# Side-chain replacements in a nanobody against a Marinobacter STAS domain

The target is a STAS domain-containing protein from Marinobacter: MDGYGQGTGSGQEGGSVVTGQAQAQAVNAAGDSLPTFQLAPELLDRDVLALRKLGEGFLAEQGGSACRMDLAGIDRASSVLVSLMLCWKRQAEKQGAALEFTGVSDRLVDLARMGSVADYLGLVG

The starting binder is a 114-residue nanobody: QVQLQESGGGLVQAGGSLRLSCAASGSISSSNLVGWYRQAPGKQREFVAISYSSLTYDAGSVKGRFTISRDNAKNTVYLQMNSLEPEDTAVYYCNVYRSGKSYWGQGTQVTVSA

Backbone model:
């Protein structure tokens, strides 16, 4: 659904941001409308390579745009999952994209802290 | 809630083809993960193919013989299965992952005779 709040041809009058369509691009929808890749637990369990490639493809589609990966459906913590998150974060950085992880369990945050990567992944702590 | 109903299964000889369909009761968007899984008797359910946005991936076990596609306007997901082998015999399940939840159909039986 196209949310209210998109730039309806108003900010083009030369604000401090030279996007012409900053609101049409970034805020044309609600803030919760950021592109979001949802990690399916079934794929993590059955084919980690496919999951990795899908996340990489998702990021490639975003270019430099902000985006999210949502782990709300993931009930477990593992070093494989932390490794996937690291790979995706590094790719987002190369593209200049802001990548946010959401729905991250306390156990996964703890595992990332044990590996000294929680701050890099943007996890609380 | 999304309800899924698979169809198109049946008995086919090795080397043959089948096309499975999965009708969804709710809207499917390009941001939903849609996929096919299968389960042979006595085995765990295994990944077959998945689609997200313009991306698709097939499991190594199907070696590019199967193609997932979707028609979001019709809320339908397809699996084209070519060069079928007896080892492909299984119940095939459609899956949609959306908003943190997995939705599954009841499955359709595919039987490949030698």
């Amino acid at each position: 659904m196209d949310g209210y709040g998109q730039g309806t041809g108003s900010g083009q009058e030369g604000g401090s941001v030279v996007t012409g369509q900053a609101q049409a691009q970034a805020v044309n929808a609600a803030g919760d409308s950021l592109p979001t890749f949802q990690l399916a637990p079934e794929l993590l369990d059955r084919d980690v390579l496919a999951l990795r490639k899908l996340g990489e493809g998702f990021l490639a589609e975003q270019g430099g745009s902000a985006c999210r990966m949502d782990l709300a459906g993931i009930d477990r913590a593992s070093s494989v999952l932390v490794s996937l998150m690291l790979c995706w974060k590094r790719q987002a950085e190369k593209q200049g994209a802001a990548l946010e992880f959401t729905g991250v369990s306390d156990r996964l945050v703890d595992l990332a802290r044990m590996g000294s990567v929680a701050d890099y992944l943007g996890l609380v702590g | 809630q999304v309800q899924l109903q698979e169809s198109g299964g049946g008995l086919v000889q090795a080397g043959g083809s089948l096309r499975l369909s999965c009708a969804a009761s709710g809207s499917i968007s390009s941001s939903n993960l849609v996929g096919w899984y299968r389960q042979a008797p006595g085995k765990q359910r295994e990944f077959v193919a998945i689609s997200y946005s313009s991306l698709t991936y097939d499991a190594g076990s199907v070696k590019g013989r199967f193609t997932i596609s979707r028609d979001n306007a019709k809320n339908t997901v397809y699996l084209q299965m070519n060069s079928l082998e007896p080892e492909d015999t299984a119940v095939y399940y459609c899956n949609v992952y959306r908003s943190g939840k997995s939705y599954w159909g009841q499955g359709t039986q595919v039987t490949v005779s030698a």

Residues are numbered sequentially along each chain, without an antibody numbering scheme. All structures and binding effects here are computed, not measured.

The target site combines a strand (Phe37, Gln38), loop residues (Leu39, Ala40, Gly73) and a helical surface running from Pro41 to Glu61. The nanobody's CDR1 and CDR3 meet the strand, CDR3 also reaches the loops, and CDR2 and the framework lie mainly against the helical surface.

Each variant is compared with the parent, the best design so far. Headings and replacements refer to nanobody residues.

## Tyr52→Ile and Tyr97→Leu

This variant combines Tyr52→Ile in CDR2 with Tyr97→Leu in CDR3, and predicted binding falls sharply. In the parent, Tyr52 rests against the target's Phe37 and Phe58. Tyr97 lies along target residues Gln38 to Pro41 and hydrogen-bonds to the backbone of Leu39 and Gly73. Both replacements give up a ring and a hydroxyl, but the variant has no reliable pose, and their effects cannot be separated.

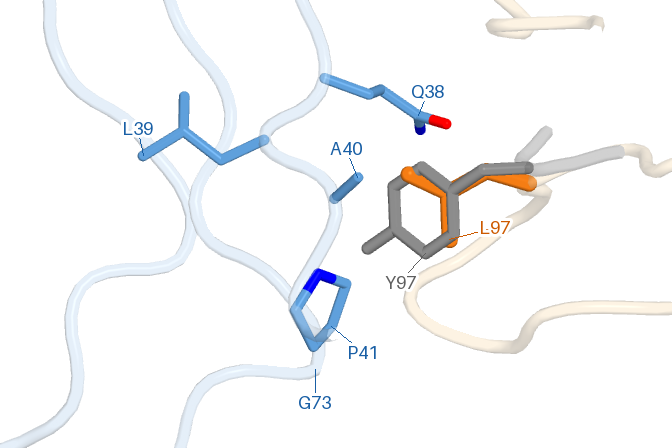
Tyr97→Leu beside target Gln38 to Pro41 and Gly73, with the old side chain gray, the new one orange and the target blue. Each close-up shows one of several predicted models, with close polar atoms joined by dashes; the text follows the consensus of the predictions, so the two can differ.

## Leu55→Tyr

The model suggests that Leu55→Tyr in CDR2 leaves affinity far lower. Leu55 sits against the target's helical Leu54 and Gly57, while the tyrosine variant cannot be placed with confidence. Glycine leaves a shallow patch on a helix, which may suit leucine better than a long, rigid ring.

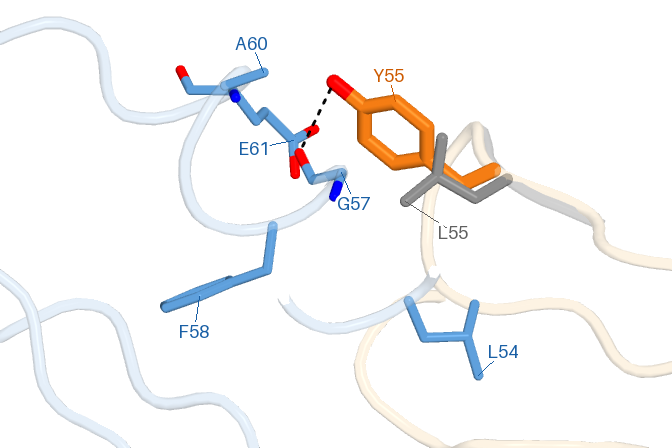
Leu55→Tyr near target Leu54, Gly57, Phe58 and Glu61.

## Ser99→Asp

With Ser99→Asp in CDR3, the modelled complex appears about as stable as the parent's. Both residues hydrogen-bond to the target's Gln38 through their own backbone, which probably explains why the added charge matters little. The parent stays.

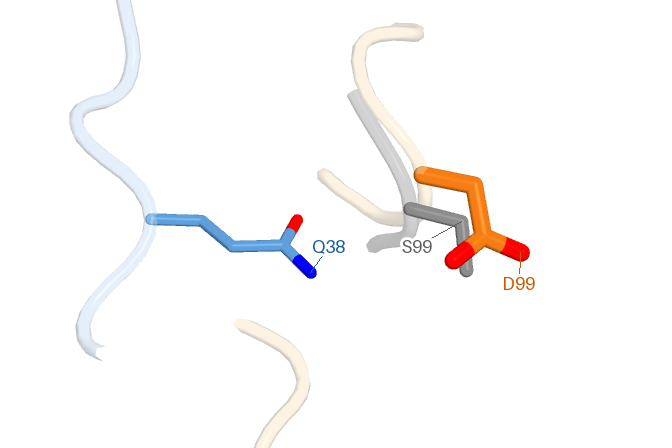
Ser99→Asp beside target Gln38.

## Tyr97→Val

Tyr97→Val, in CDR3, is predicted to bind far more loosely than the parent. No dependable pose emerges. A short, branched valine probably cannot cover target Gln38 to Pro41 as the ring does, and it has no hydroxyl to offer the target backbone.

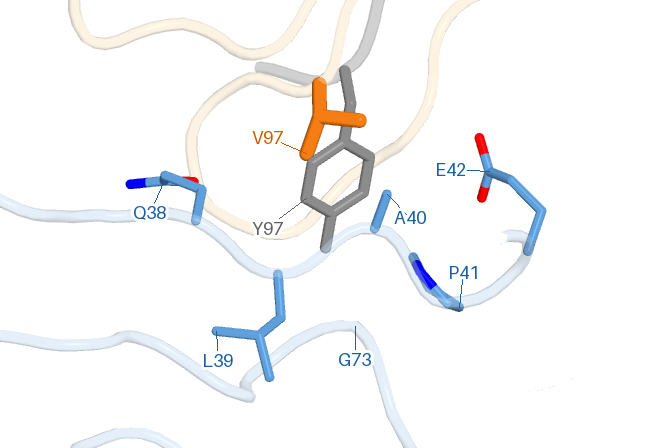
Tyr97→Val with target Gln38 to Glu42 and Gly73.

## Ser99→Gly

It would seem that Ser99→Gly leaves predicted affinity about where it was. The backbone hydrogen bond to target Gln38 survives without any side chain. As with aspartate, this suggests that the main chain does the work here. Ser99 is retained.

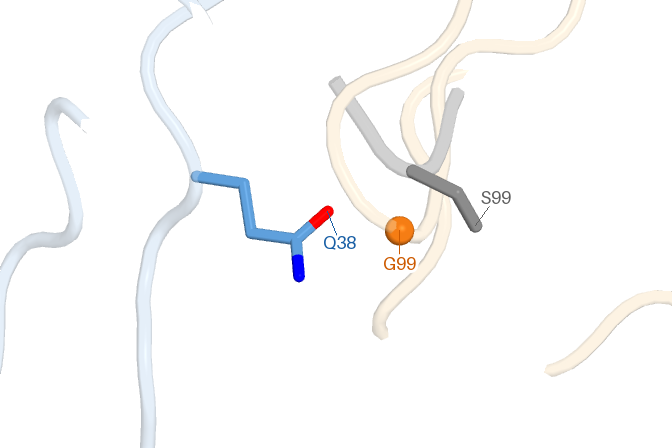
Ser99→Gly beside target Gln38.

## Leu55→His

For Leu55→His in CDR2, the prediction is reduced binding. The parent's packing against target Leu54 and Gly57 gives way to an uncertain pose. The penalty is smaller than for tyrosine, but both results suggest that this patch prefers an aliphatic side chain to a ring bearing polar atoms.

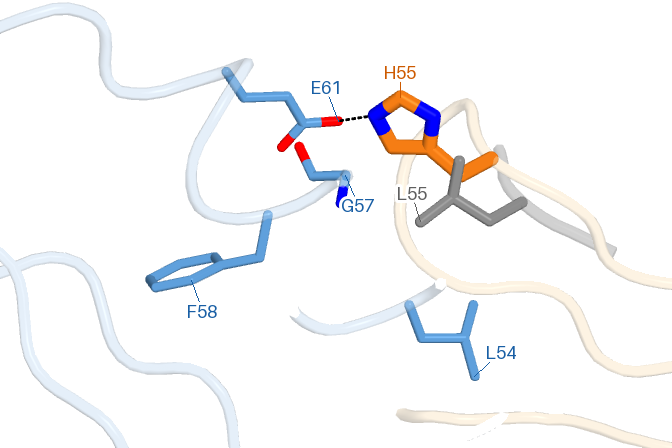
Leu55→His near target Leu54, Gly57, Phe58 and Glu61.

## Tyr52→Ala

According to the model, Tyr52→Ala in CDR2 lowers affinity greatly. The variant finds no convincing position on the target. Cutting the side chain to a methyl group presumably leaves a gap where the ring meets the target's Phe37 and Phe58.

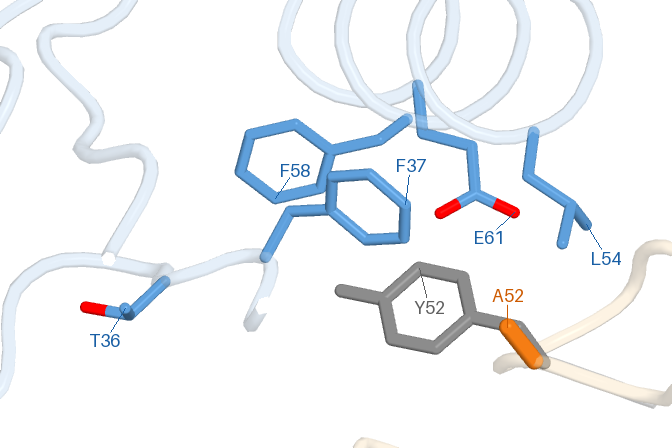
Tyr52→Ala, laid onto the parent's pose, near target Phe37, Leu54 and Phe58.

## Leu33→Phe and Tyr57→Gln

Carrying Leu33→Phe in CDR1 and Tyr57→Gln in CDR2, the modelled complex appears more stable than the parent's. Leu33 touches only Phe37 on the target, whereas the larger Phe33 also reaches Gln38, Ala40 and Leu54. Gln57 keeps the tyrosine's contacts with target Ala50 and Lys53 and adds Leu54.

The broader packing may outweigh the loss of a hydrogen bond from nanobody Ser53 to target Glu61, although neither replacement can be credited alone. Both are carried into the new parent.

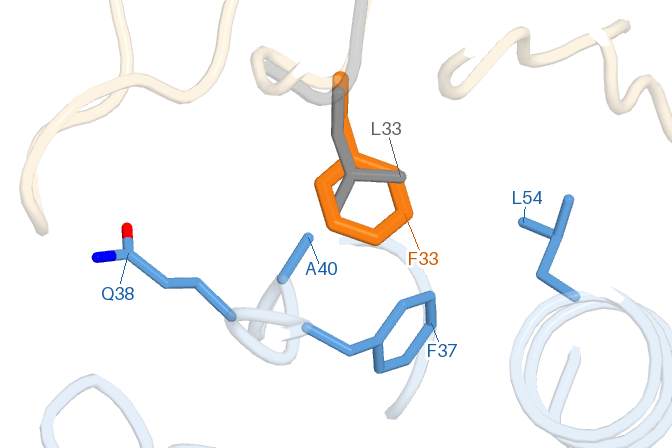
Leu33→Phe with target Phe37, Gln38, Ala40 and Leu54.

## Gly100→Asn

Gly100→Asn, in CDR3, is expected to bind more tightly than the parent. Gly100 only grazes the target's Gln38, while asparagine settles against the loop residues Ala72 and Gly73. The gain probably comes from reaching surface that glycine cannot cover. Asn100 is carried forward.

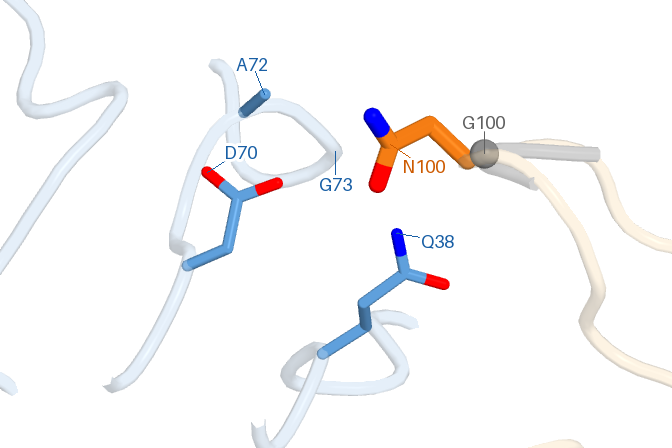
Gly100→Asn with target Gln38, Asp70, Ala72 and Gly73.

## Ser53→Tyr and Gln57→Trp

Together, Ser53→Tyr and Gln57→Trp in CDR2 seem to leave predicted affinity much lower. Ser53 makes only a glancing contact with target Glu61, and Tyr53 finds no lasting partner. Trp57 keeps target Ala50 and Lys53 but trades Leu54 for Leu49. The whole nanobody shifts, perhaps to accommodate the extra bulk, and either replacement could be responsible.

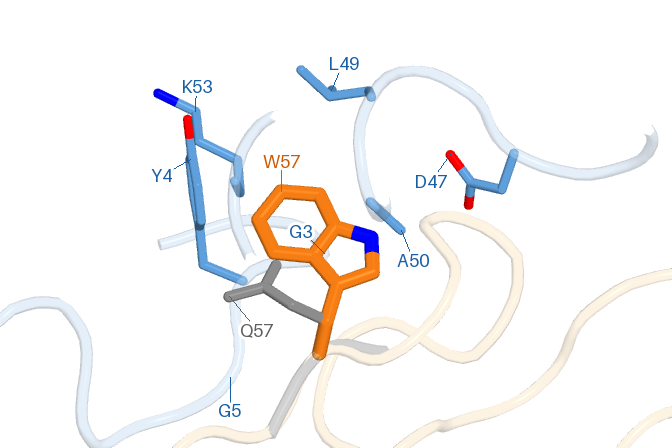
Gln57→Trp near target Leu49, Ala50 and Lys53, with the parent laid onto the new pose.

## Tyr97→Phe

Tyr97→Phe in CDR3 reduces predicted binding. The ring still covers target Gln38 to Pro41, but the hydrogen bond to the Leu39 backbone disappears. Because only the hydroxyl is removed, that bond probably contributes. The heavier penalty seen earlier for valine suggests that the ring does too.

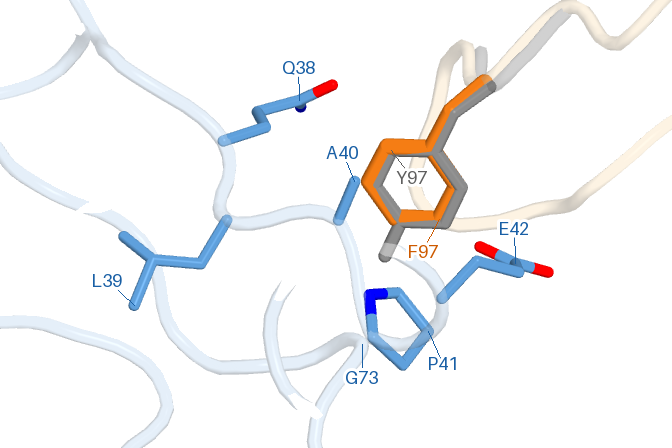
Tyr97→Phe with target Gln38 to Glu42 and Gly73.

## Tyr52→Glu

The model puts affinity far lower with Tyr52→Glu in CDR2. In this parent, Tyr52 hydrogen-bonds to the target's Thr36 backbone as well as contacting Phe37 and Phe58. The variant yields no trustworthy pose. A carboxylate is costly to strip of water and is probably a poor match for these nonpolar rings.

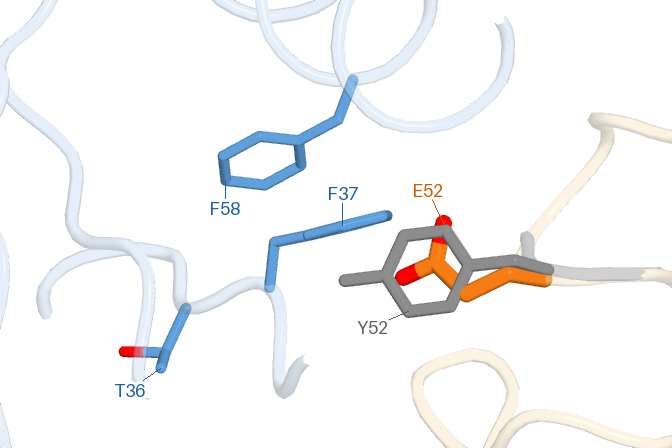
Tyr52→Glu, laid onto the parent's pose, near target Thr36, Phe37 and Phe58.

## Ser54→Asp and Asn100→Glu

With Ser54→Asp in CDR2 and Asn100→Glu in CDR3, the modelled complex appears far less stable. In the parent, Ser54 hydrogen-bonds to target Glu61, and Asn100 lies against Ala72 and Gly73, near Asp70. Each replacement would bring negative charge toward an acidic target residue. Repulsion is plausible, but the pose is unresolved and neither change is tested alone.

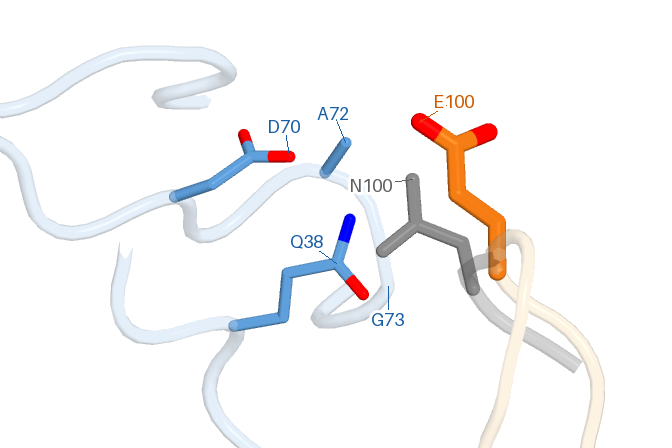
Asn100→Glu, laid onto the parent's pose, near target Asp70, Ala72 and Gly73.

## Tyr97→Pro

Tyr97→Pro, in CDR3, is computed to be a far looser binder, with no settled pose. Proline lacks the aromatic ring that covers target Gln38 to Pro41 and the hydroxyl that can reach the Leu39 backbone. It also constrains the main chain and may distort the base of CDR3.

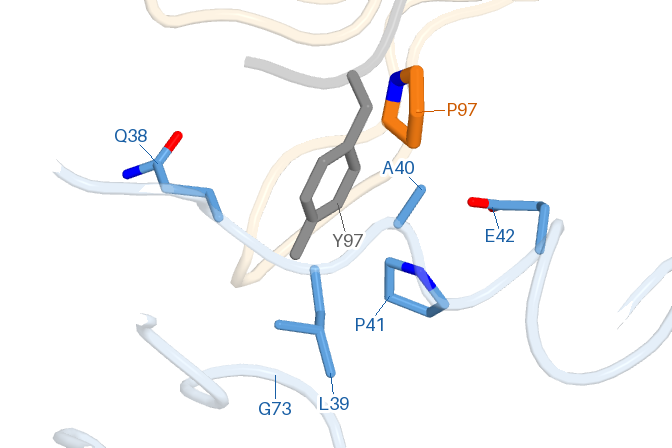
Tyr97→Pro with target Gln38 to Glu42 and Gly73.

## Phe33→Gln

It would seem that Phe33→Gln in CDR1 leaves predicted affinity higher. The ring's packing against target Phe37, Gln38, Ala40 and Leu54 is exchanged for a hydrogen bond to the Gln38 backbone. Meanwhile, nanobody Tyr52 and Leu55 gain contact with target Leu54. An amide suits the exposed backbone of a strand, and the slimmer side chain may let CDR2 settle closer. Gln33 joins the parent.

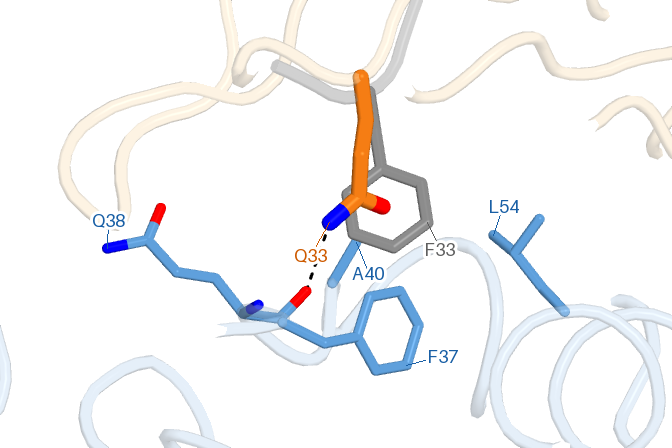
Phe33→Gln with target Phe37, Gln38, Ala40 and Leu54.

## Gln57→Trp

On its own, Gln57→Trp in CDR2 is predicted to weaken binding. Gln57 contacts the target's Lys53 and Leu54, but tryptophan keeps only Lys53. The earlier tyrosine and tryptophan at this position also miss Leu54, suggesting that a flexible chain reaches it more easily than a ring does.

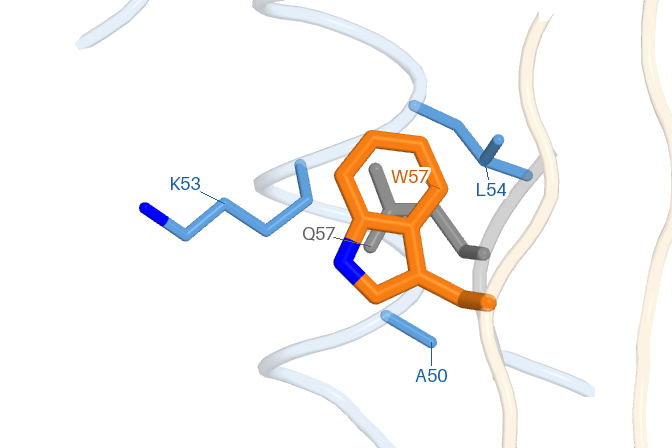
Gln57→Trp near target Ala50, Lys53 and Leu54.

## Tyr52→Arg

The model suggests that Tyr52→Arg in CDR2 leaves affinity much lower. Tyr52 now nestles among target Phe37, Leu54 and Phe58 while bonding to the Thr36 backbone, and the arginine variant has no credible pose. Arginine can stack against aromatic rings, but like alanine and glutamate it probably cannot reproduce tyrosine's fit.

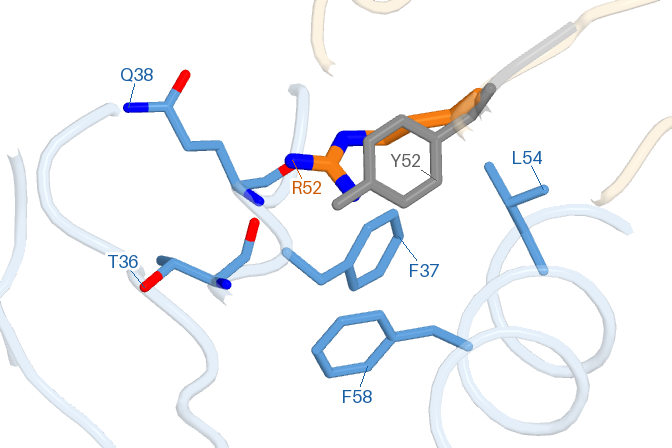
Tyr52→Arg, laid onto the parent's pose, near target Thr36, Phe37, Leu54 and Phe58.

## The resulting design

The best design overall carries Leu33→Gln (by way of phenylalanine), Tyr57→Gln and Gly100→Asn: QVQLQESGGGLVQAGGSLRLSCAASGSISSSNQVGWYRQAPGKQREFVAISYSSLTQDAGSVKGRFTISRDNAKNTVYLQMNSLEPEDTAVYYCNVYRSNKSYWGQGTQVTVSA

Its predicted binding is far better than that of the starting nanobody, and its interface is modelled with confidence. In this complex, Asn100 also hydrogen-bonds to target Asp70, and Ser53 again bonds to target Glu61.

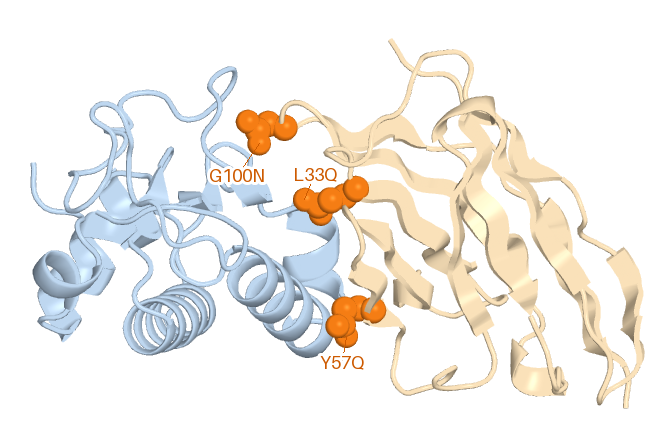
The final complex, with the target pale blue, the nanobody pale orange and the side chains that differ from the start as orange spheres.

## What this target wants from a binder

The predictions favor tyrosine at nanobody positions 52 and 97, where a ring covers target surface and a hydroxyl can reach target backbone. Tyr52 serves the hydrophobic cluster of Phe37, Leu54 and Phe58, and Tyr97 the stretch from Gln38 to Pro41. Leucine is preferred at nanobody position 55, against target Leu54 and Gly57.

Around this core, the models favor neutral amides: Gln33 for the target's Gln38 backbone, Asn100 for its Asp70, Ala72 and Gly73, and Gln57 for its Lys53 and Leu54, though the gain from Gln57 is never isolated. Nanobody Ser53 and Ser54 supply hydroxyls to target Glu61, while position 99 binds through its backbone and tolerates aspartate or glycine. Framework residues, including Phe47 and Trp104, complete the interface but are untested.

The predictions argue against replacing either tyrosine, placing rings at position 55 or putting tryptophan at 57. More tentatively, they discourage acidic side chains facing the target's Glu61 and Asp70.